The target is a TACK group protein annotated as a transcription regulator AsnC/Lrp ligand binding domain-containing protein.

Target sequence: MKAFVEIKIEAGANIERIIQLLRSTEGVKEAFAVTGHTDIIASVEASDLKGIADVVTQKIHAIKGIDNTETMVCVED

Starting nanobody, numbered sequentially along the chain: QVQLQESGGGLVQAGGSLRLSCAASGSSLRISNVGWYRQAPGKQREFVAISDDNDAEYAGSVKGRFTISRDNAKNTVYLQMNSLEPEDTAVYYCNVMRDYTEYWGQGTQVTVSA

Structure prediction before any mutation:
């Protein structure tokens, strides 16, 4: 199961540090700084919806400097 | 290109201390985010510590026992590990991010015996 996570960071946070931590997080496959309404797009993989939720809530949100996330679960395989 | 070489690993008894070093070449560490990660056999690599010029951050399991530091004149980052426990046994990796590119060392083995 795959999801994309839009990540907004706190003002003054070190975005490269957050990406470094994201890319080393279990369940996170990719993380990129982006332009637009959000700061980072990450891809997350897990066996089920609970696994996606656990990566986001337990691992991604544990990273210092993250303000807000929105998770978009892929409707295709 | 940044090249990283870890050293200072070895065998130590529980309660002991080690200081790991990560020497960088090809670029200055001054403007880079530098981290330490570890991987125990059969487990995924896990975060240990990260620093930039201003701040340091630690995994909860090592906070208070481990200290990351740097010597910009020697272009070297250190991990001081105190009060070592058997669960700290792992290969320790130095990691640098610069311009959204990650560089990894080859790792140094730390073994903590009961």
């Amino acid at each position: 199961m795959k999801a994309f996570v839009e990540i907004k960071i706190e003002a003054g946070a070190n975005i490269e540090r957050i990406i470094q931590l994201l890319r080393s997080t279990e369940g996170v496959k990719e993380a990129f700084a982006v332009t637009g309404h959000t700061d980072i797009i990450a891809s997350v993989e897990a066996s089920d919806l609970k696994g996606i939720a656990d990566v986001v809530t337990q691992k991604i949100h544990a990273i210092k400097g993250i303000d807000n996330t929105e998770t978009m679960v892929c409707v295709e395989d | 290109q940044v090249q990283l070489q870890e050293s200072g690993g070895g065998l130590v008894q529980a309660g002991g201390s080690l200081r790991l070093s990560c020497a960088a070449s090809g670029s200055s560490l001054r403007i880079s985010n530098v981290g330490w990660y570890r991987q125990a056999p059969g487990k995924q690599r896990e975060f240990v510590a990260i620093s930039d010029d201003n701040d340091a951050e630690y995994a909860g399991s090592v906070k208070g026992r481990f200290t990351i530091s740097r010597d910009n004149a020697k272009n070297t980052v250190y991990l001081q590990m105190n009060s070592l426990e058997p669960e700290d046994t792992a290969v320790y990796y130095c990691n640098v991010m610069r311009d959204y590119t990650e560089y990894w060392g080859q790792g140094t083995q730390v073994t903590v015996s009961a």

All structures and outcomes here come from computed models of the complex and its interface, not from measurements.

The first variant combines Asp55→Asn in the binder's CDR2 with Asn95→Ser and Asp99→Ser in CDR3. The starting design, our baseline, has no reliable placement on the target, so these residues have no assignable contacts. The calculation is indifferent to the change. Removing two negative charges leaves the placement just as uncertain.

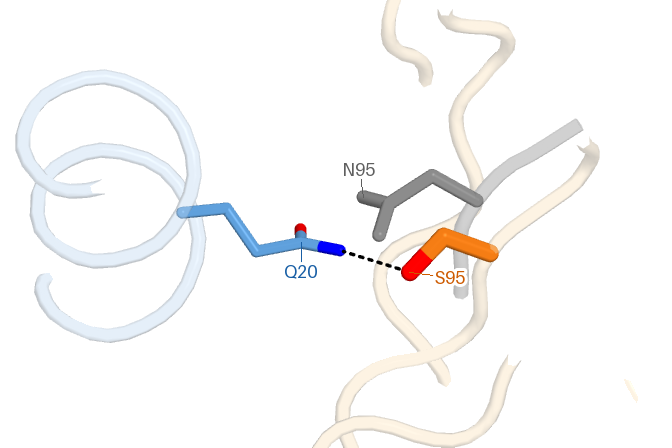
Asn95→Ser near the target's Gln20, with the old side chain gray, the new one orange and target residues blue. Here and below, any dashes link polar atoms that lie close in one sampled model; the text goes by what most predictions agree on, which may be fewer bonds.

Leu29→Ile alters a CDR1 residue with no known partner. It is neither favored nor disfavored. Shifting the branch point of a hydrophobic side chain does not settle the binding mode.

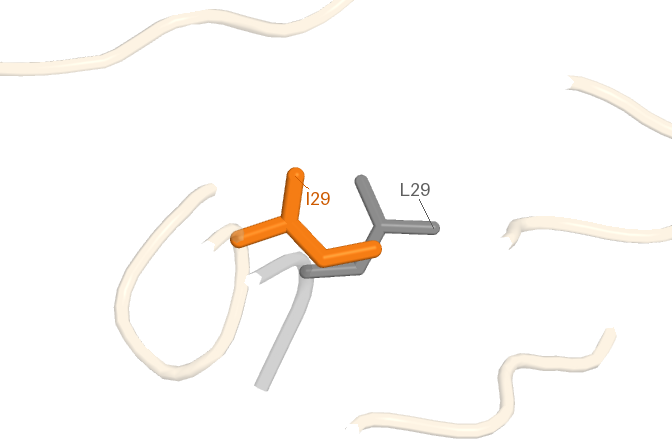
Leu29→Ile, with no target residue close enough to draw.

Also in CDR1, Asn33→Lys and Gly35→Glu replace two residues without established contacts. The calculation disfavors the pair. Both add bulk and charge, but with no dependable complex the cause stays open.

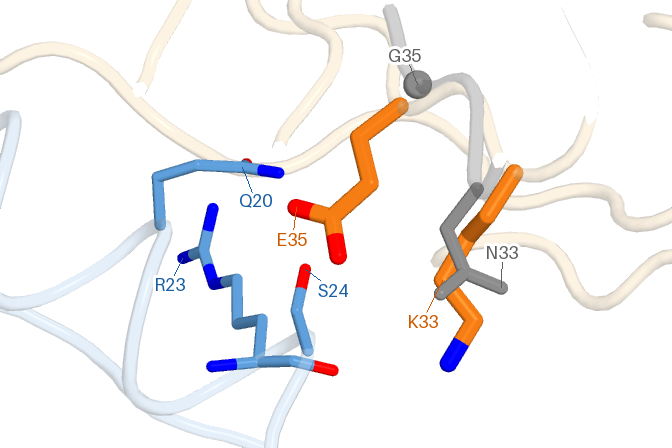
Asn33→Lys and Gly35→Glu near the target's Gln20, Arg23 and Ser24, with the old binder laid onto the new pose.

Ile50→Val shortens a CDR2 side chain while Met97→Trp enlarges one in CDR3; neither has defined partners. This variant is disfavored. Its position remains uncertain, so contacts offer no explanation.

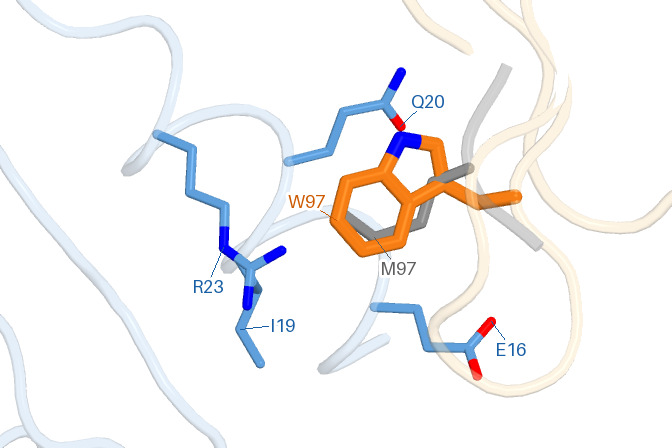
Met97→Trp with the target's Glu16, Ile19, Gln20 and Arg23.

Ile50→Gln and Val96→Tyr, in CDR2 and CDR3, start from the same unplaced baseline. The calculation disfavors them, again without a trustworthy model. Both variants that replace Ile50 have lost ground, but each carries a second substitution.

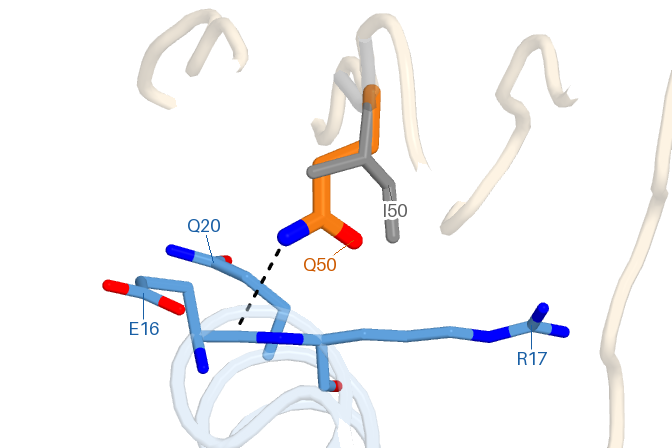
Ile50→Gln near the target's Glu16, Arg17 and Gln20, with the old binder laid onto the new pose.

Ser32→Lys puts a long, positive side chain at a CDR1 position with no assigned contacts. It is favored by the calculation and becomes the baseline. The nanobody now has a credible placement, against the target helix that includes Glu16 to Ser24. Lys32 only grazes the target's Asn14, which hardly explains the gain; attraction to the acidic Glu16 is one possibility.

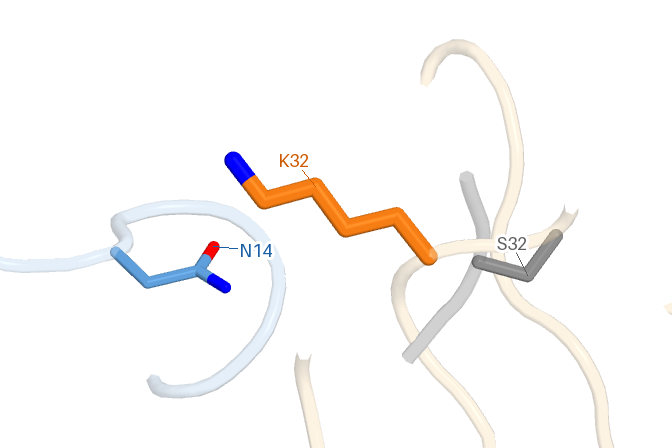
Ser32→Lys beside the target's Asn14.

Ile50→Leu changes a residue now resting on the target's Gln20 and Leu21. The calculation has no preference, so Ile50 stays. Leucine covers the same residues, while the binder's Asn33 gains a hydrogen bond to Glu16 and its Phe47 settles against Ser24. Either aliphatic shape seems to suit this spot.

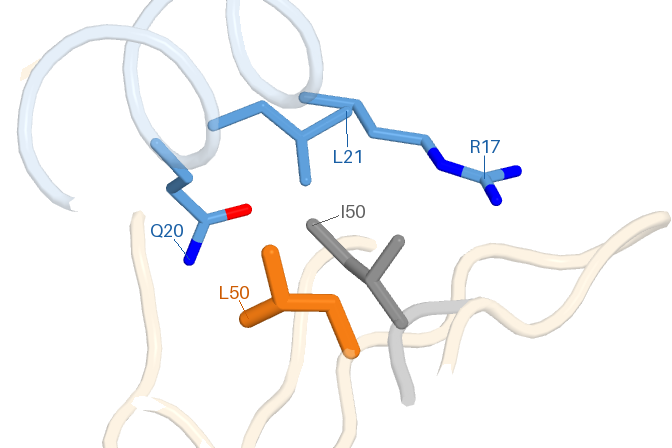
Ile50→Leu with the target's Arg17, Gln20 and Leu21.

Ala56→Gln and Arg98→Asn affect residues that brush the target's Arg17 and Glu16, respectively. The outcome is essentially unchanged, and the baseline stands. The replacements touch those partners just as lightly, suggesting that both positions are peripheral.

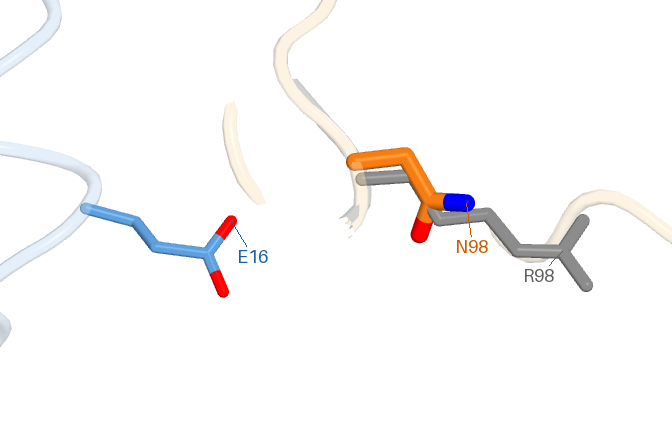
Arg98→Asn beside the target's Glu16.

Ala56→Tyr and Arg98→His revisit those positions, together with Tyr100→Ile in CDR3. Tyr100 lies against the target's Ile15, Glu16, Ile19 and Ala33. The calculation strongly disfavors this variant, and the placement becomes unreliable. Losing the ring's broad contact may matter in this arrangement, but the three effects cannot be separated.

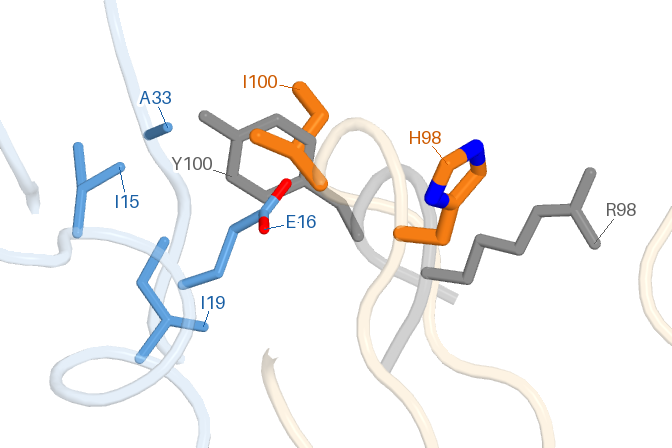
Tyr100→Ile and Arg98→His with the target's Ile15, Glu16, Ile19 and Ala33.

The next variant makes Asn33→His, Met97→Leu and Tyr100→His. Besides Tyr100's contacts, the baseline has Asn33 hydrogen bonding to the target's Asn14 and Met97 lying across its Glu16, Ile19 and Gln20. The combination is heavily disfavored. No dependable complex remains, perhaps because three contact points are disturbed at once.

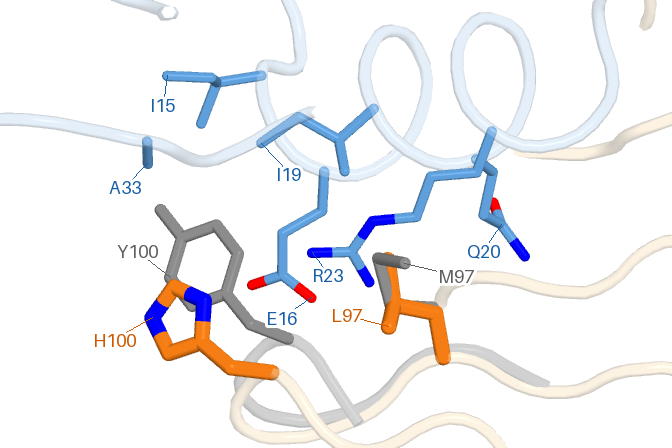
Tyr100→His and Met97→Leu with the target's Ile15, Glu16, Ile19, Gln20, Arg23 and Ala33, the variant laid onto the earlier design's pose.

Glu102→Leu replaces a CDR3 acid that only skims the target's Gln20 and Arg23. The calculation strongly favors it, making this the baseline. Leu102 packs against Arg23, probably using the nonpolar stretch of the arginine side chain: a charged target residue need not call for an opposite charge.

The wider interface shifts too. The binder's Asn33 moves its hydrogen bond from Asn14 to Arg17, and framework Gln44 packs against Glu26 and hydrogen bonds to Lys59. Asp55 loses a salt bridge with the target's Lys64, but Asp99 no longer sits near the like-charged Glu16. These changes may share in the gain.

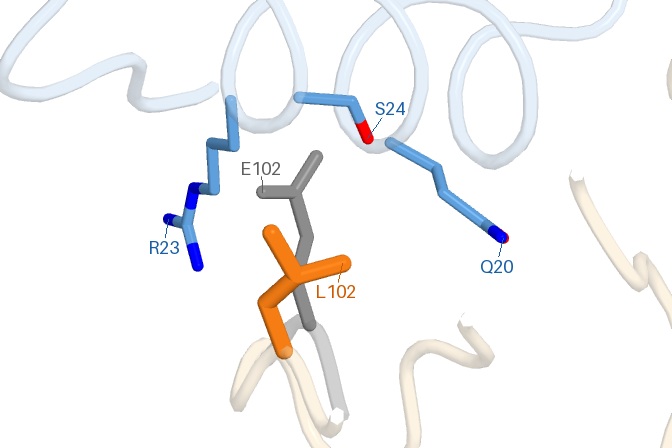
Glu102→Leu with the target's Gln20, Arg23 and Ser24, the old binder laid onto the new pose.

Asp52→Glu lengthens a CDR2 residue that forms a salt bridge with the target's Arg17. This substitution is sharply disfavored. Glu52 keeps the bridge, packs on Arg17 and adds a hydrogen bond to Asn14, but its neighbors pay: Asn33 loses its hydrogen bond to Arg17, Asp55 its backbone hydrogen bond to the same residue, and Ile50 its packing on Gln20. One extra methylene appears to upset a closely fitted network.

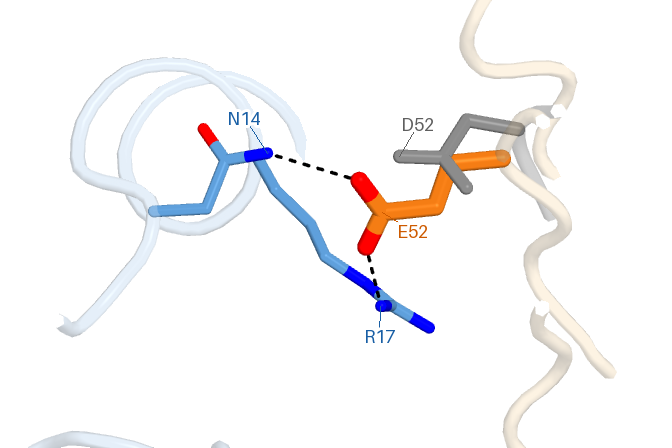
Asp52→Glu with the target's Asn14 and Arg17.

Arg98→Gln removes a CDR3 charge that now has no lasting target contact. The calculation treats it as neutral, and it is not kept. Glutamine finds no partner either, consistent with a position outside the interface.

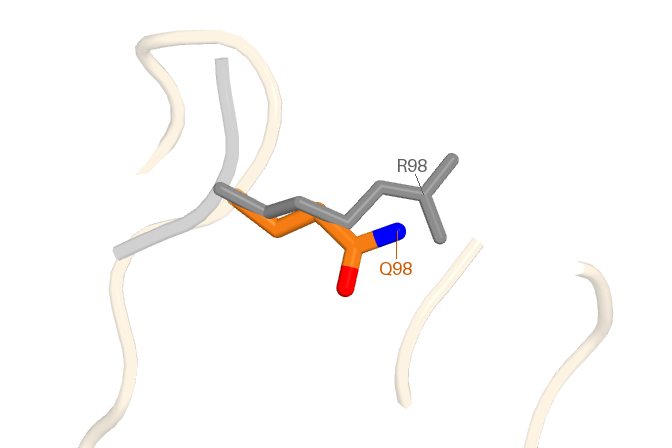
Arg98→Gln, with no target residue within drawing range.

Ile31→Leu comes paired with Tyr100→Lys. Ile31, in CDR1, has no steady partner, whereas Tyr100 now packs on the target's Ile19 and Arg23 and makes a backbone hydrogen bond to Arg23. The pair is favored, and both enter the baseline. Leu31 stays clear of the target; Lys100 gives up the packing but keeps the hydrogen bond, and the binder's Glu57 gains contact with Arg17. The ring is evidently dispensable in this arrangement, though neither substitution can be credited alone.

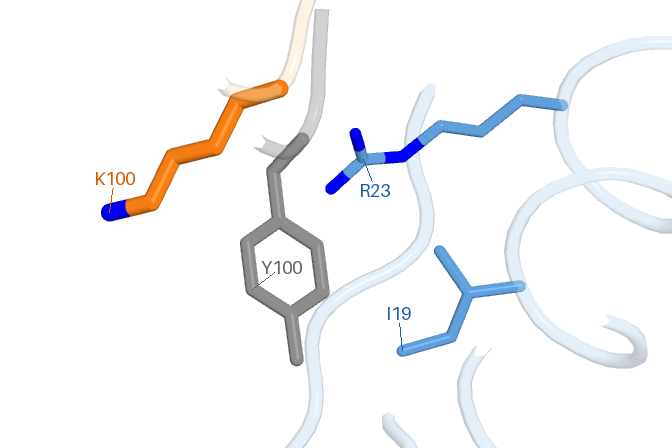
Tyr100→Lys with the target's Ile19 and Arg23.

Ser28→Asp adds a charge at a CDR1 position that makes no persistent contact. The calculation registers no real difference, so Ser28 remains. The aspartate likewise engages nothing on the target.

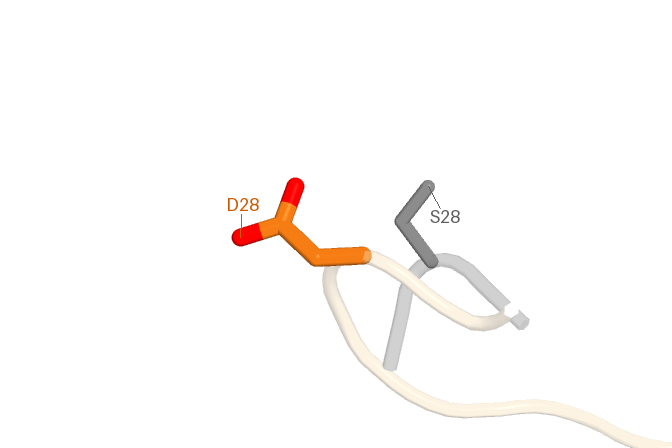
Ser28→Asp, with no target residue near enough to show.

Leu102→Tyr enlarges the side chain resting on the target's Arg23 and Ser24. It is strongly disfavored by the calculation. The binder loses its defined placement, suggesting that a rigid, hydroxyl-bearing ring fits poorly where leucine sits.

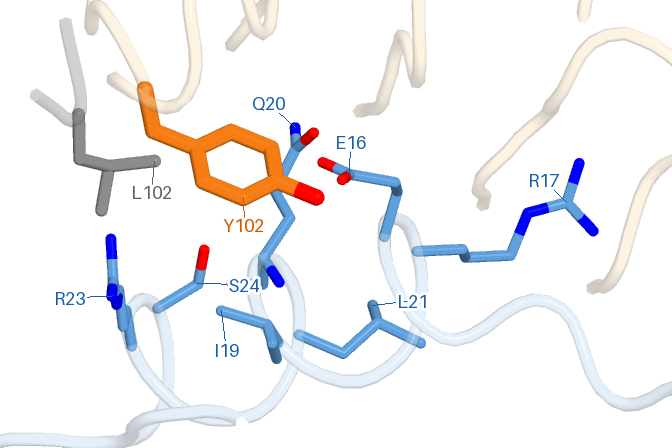
Leu102→Tyr with the target's Glu16, Arg17, Ile19, Gln20, Leu21, Arg23 and Ser24, the variant laid onto the earlier design's pose.

Lys100→Gln and Leu102→Ser change two neighbors of the target's Arg23, one making a backbone hydrogen bond and the other packing against it and Ser24. The calculation disfavors them by a wide margin, and the placement is again uncertain. Serine probably offers too little nonpolar surface, although Gln100 may contribute.

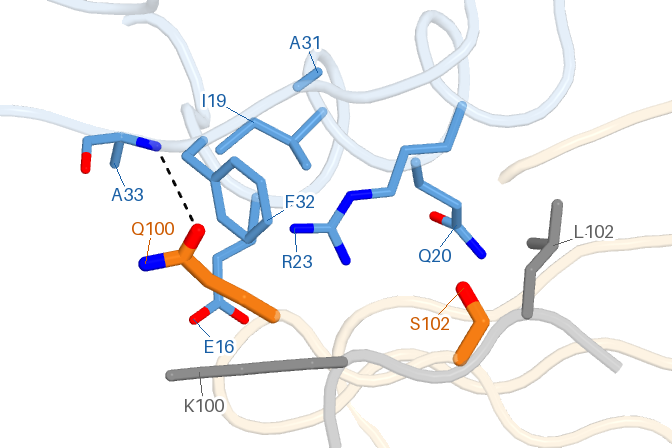
Lys100→Gln and Leu102→Ser with the target's Glu16, Ile19, Gln20, Arg23, Ala31, Phe32 and Ala33.

Asn33→Asp, Ser51→Gly and Arg98→Gln span all three CDRs. Asn33 packs on and hydrogen bonds to the target's Arg17, with a backbone hydrogen bond to Gln20; Ser51 brushes Arg17, and Arg98 has no steady partner. This variant is favored, and all three substitutions are kept. Asp33 forms a salt bridge with Arg17 while preserving the packing and backbone bond, and Gly51 and Gln98 add no contacts. Three interactions disappear: Asp52's hydrogen bond to the target's Asn14, Glu57's packing on Arg17, and Asn95's backbone hydrogen bond to Gln20. Adding charge without adding length at position 33 is a plausible source of the gain, but it is not tested alone.

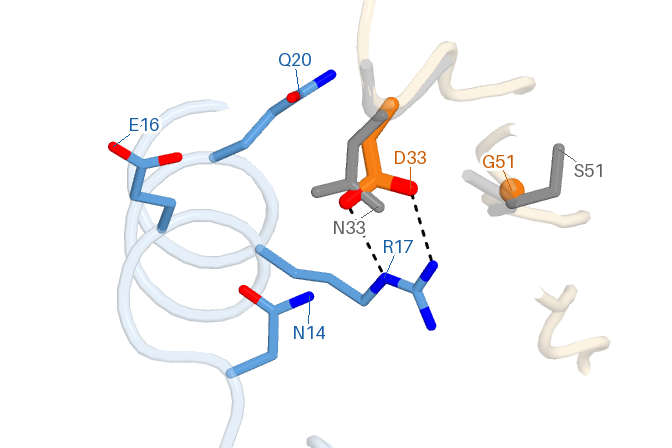
Asn33→Asp and Ser51→Gly with the target's Asn14, Glu16, Arg17 and Gln20.

This is the best design overall, strongly favored over the start and with a confidently predicted interface. It carries Ile31→Leu, Ser32→Lys, Asn33→Asp, Ser51→Gly, Arg98→Gln, Tyr100→Lys and Glu102→Leu.

Final sequence: QVQLQESGGGLVQAGGSLRLSCAASGSSLRLKDVGWYRQAPGKQREFVAIGDDNDAEYAGSVKGRFTISRDNAKNTVYLQMNSLEPEDTAVYYCNVMQDKTLYWGQGTQVTVSA

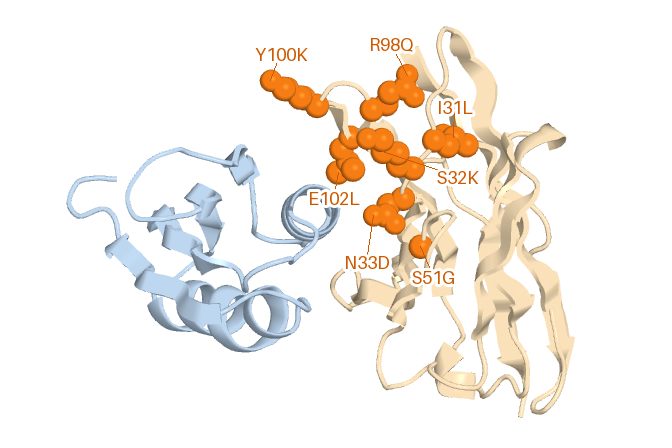
The final complex, with the target pale blue, the binder pale orange and side chains that differ from the start as orange spheres.

The predictions favor a binder that follows the target's helix from Glu16 to Ser24. At one end they favor complementary charge: the binder's Lys32 pairs with Glu16, while Asp33, Asp52, Asp55 and Glu57 surround Arg17. Along the helix they favor nonpolar side chains, with isoleucine or leucine at binder position 50 against Gln20 and Leu21, Met97 across Ile19, Gln20 and Arg23, and Leu102 on Arg23. The binder's Asn95 hydrogen bonds to Gln20 and Ser24, and position 100 makes a backbone hydrogen bond to Arg23.

Framework residues, never varied here, complete the modelled interface: Phe47 meets the target's Leu21, Tyr37 and Trp104 cover Ser24, and Gln44 and Arg45 reach Glu26, with Gln44 also bonding to Lys59. Binder positions 28 and 98 appear tolerant. The predictions argue against lengthening Asp52 to glutamate, against glutamate, tyrosine and probably serine at position 102, and for caution when replacing several contact residues together.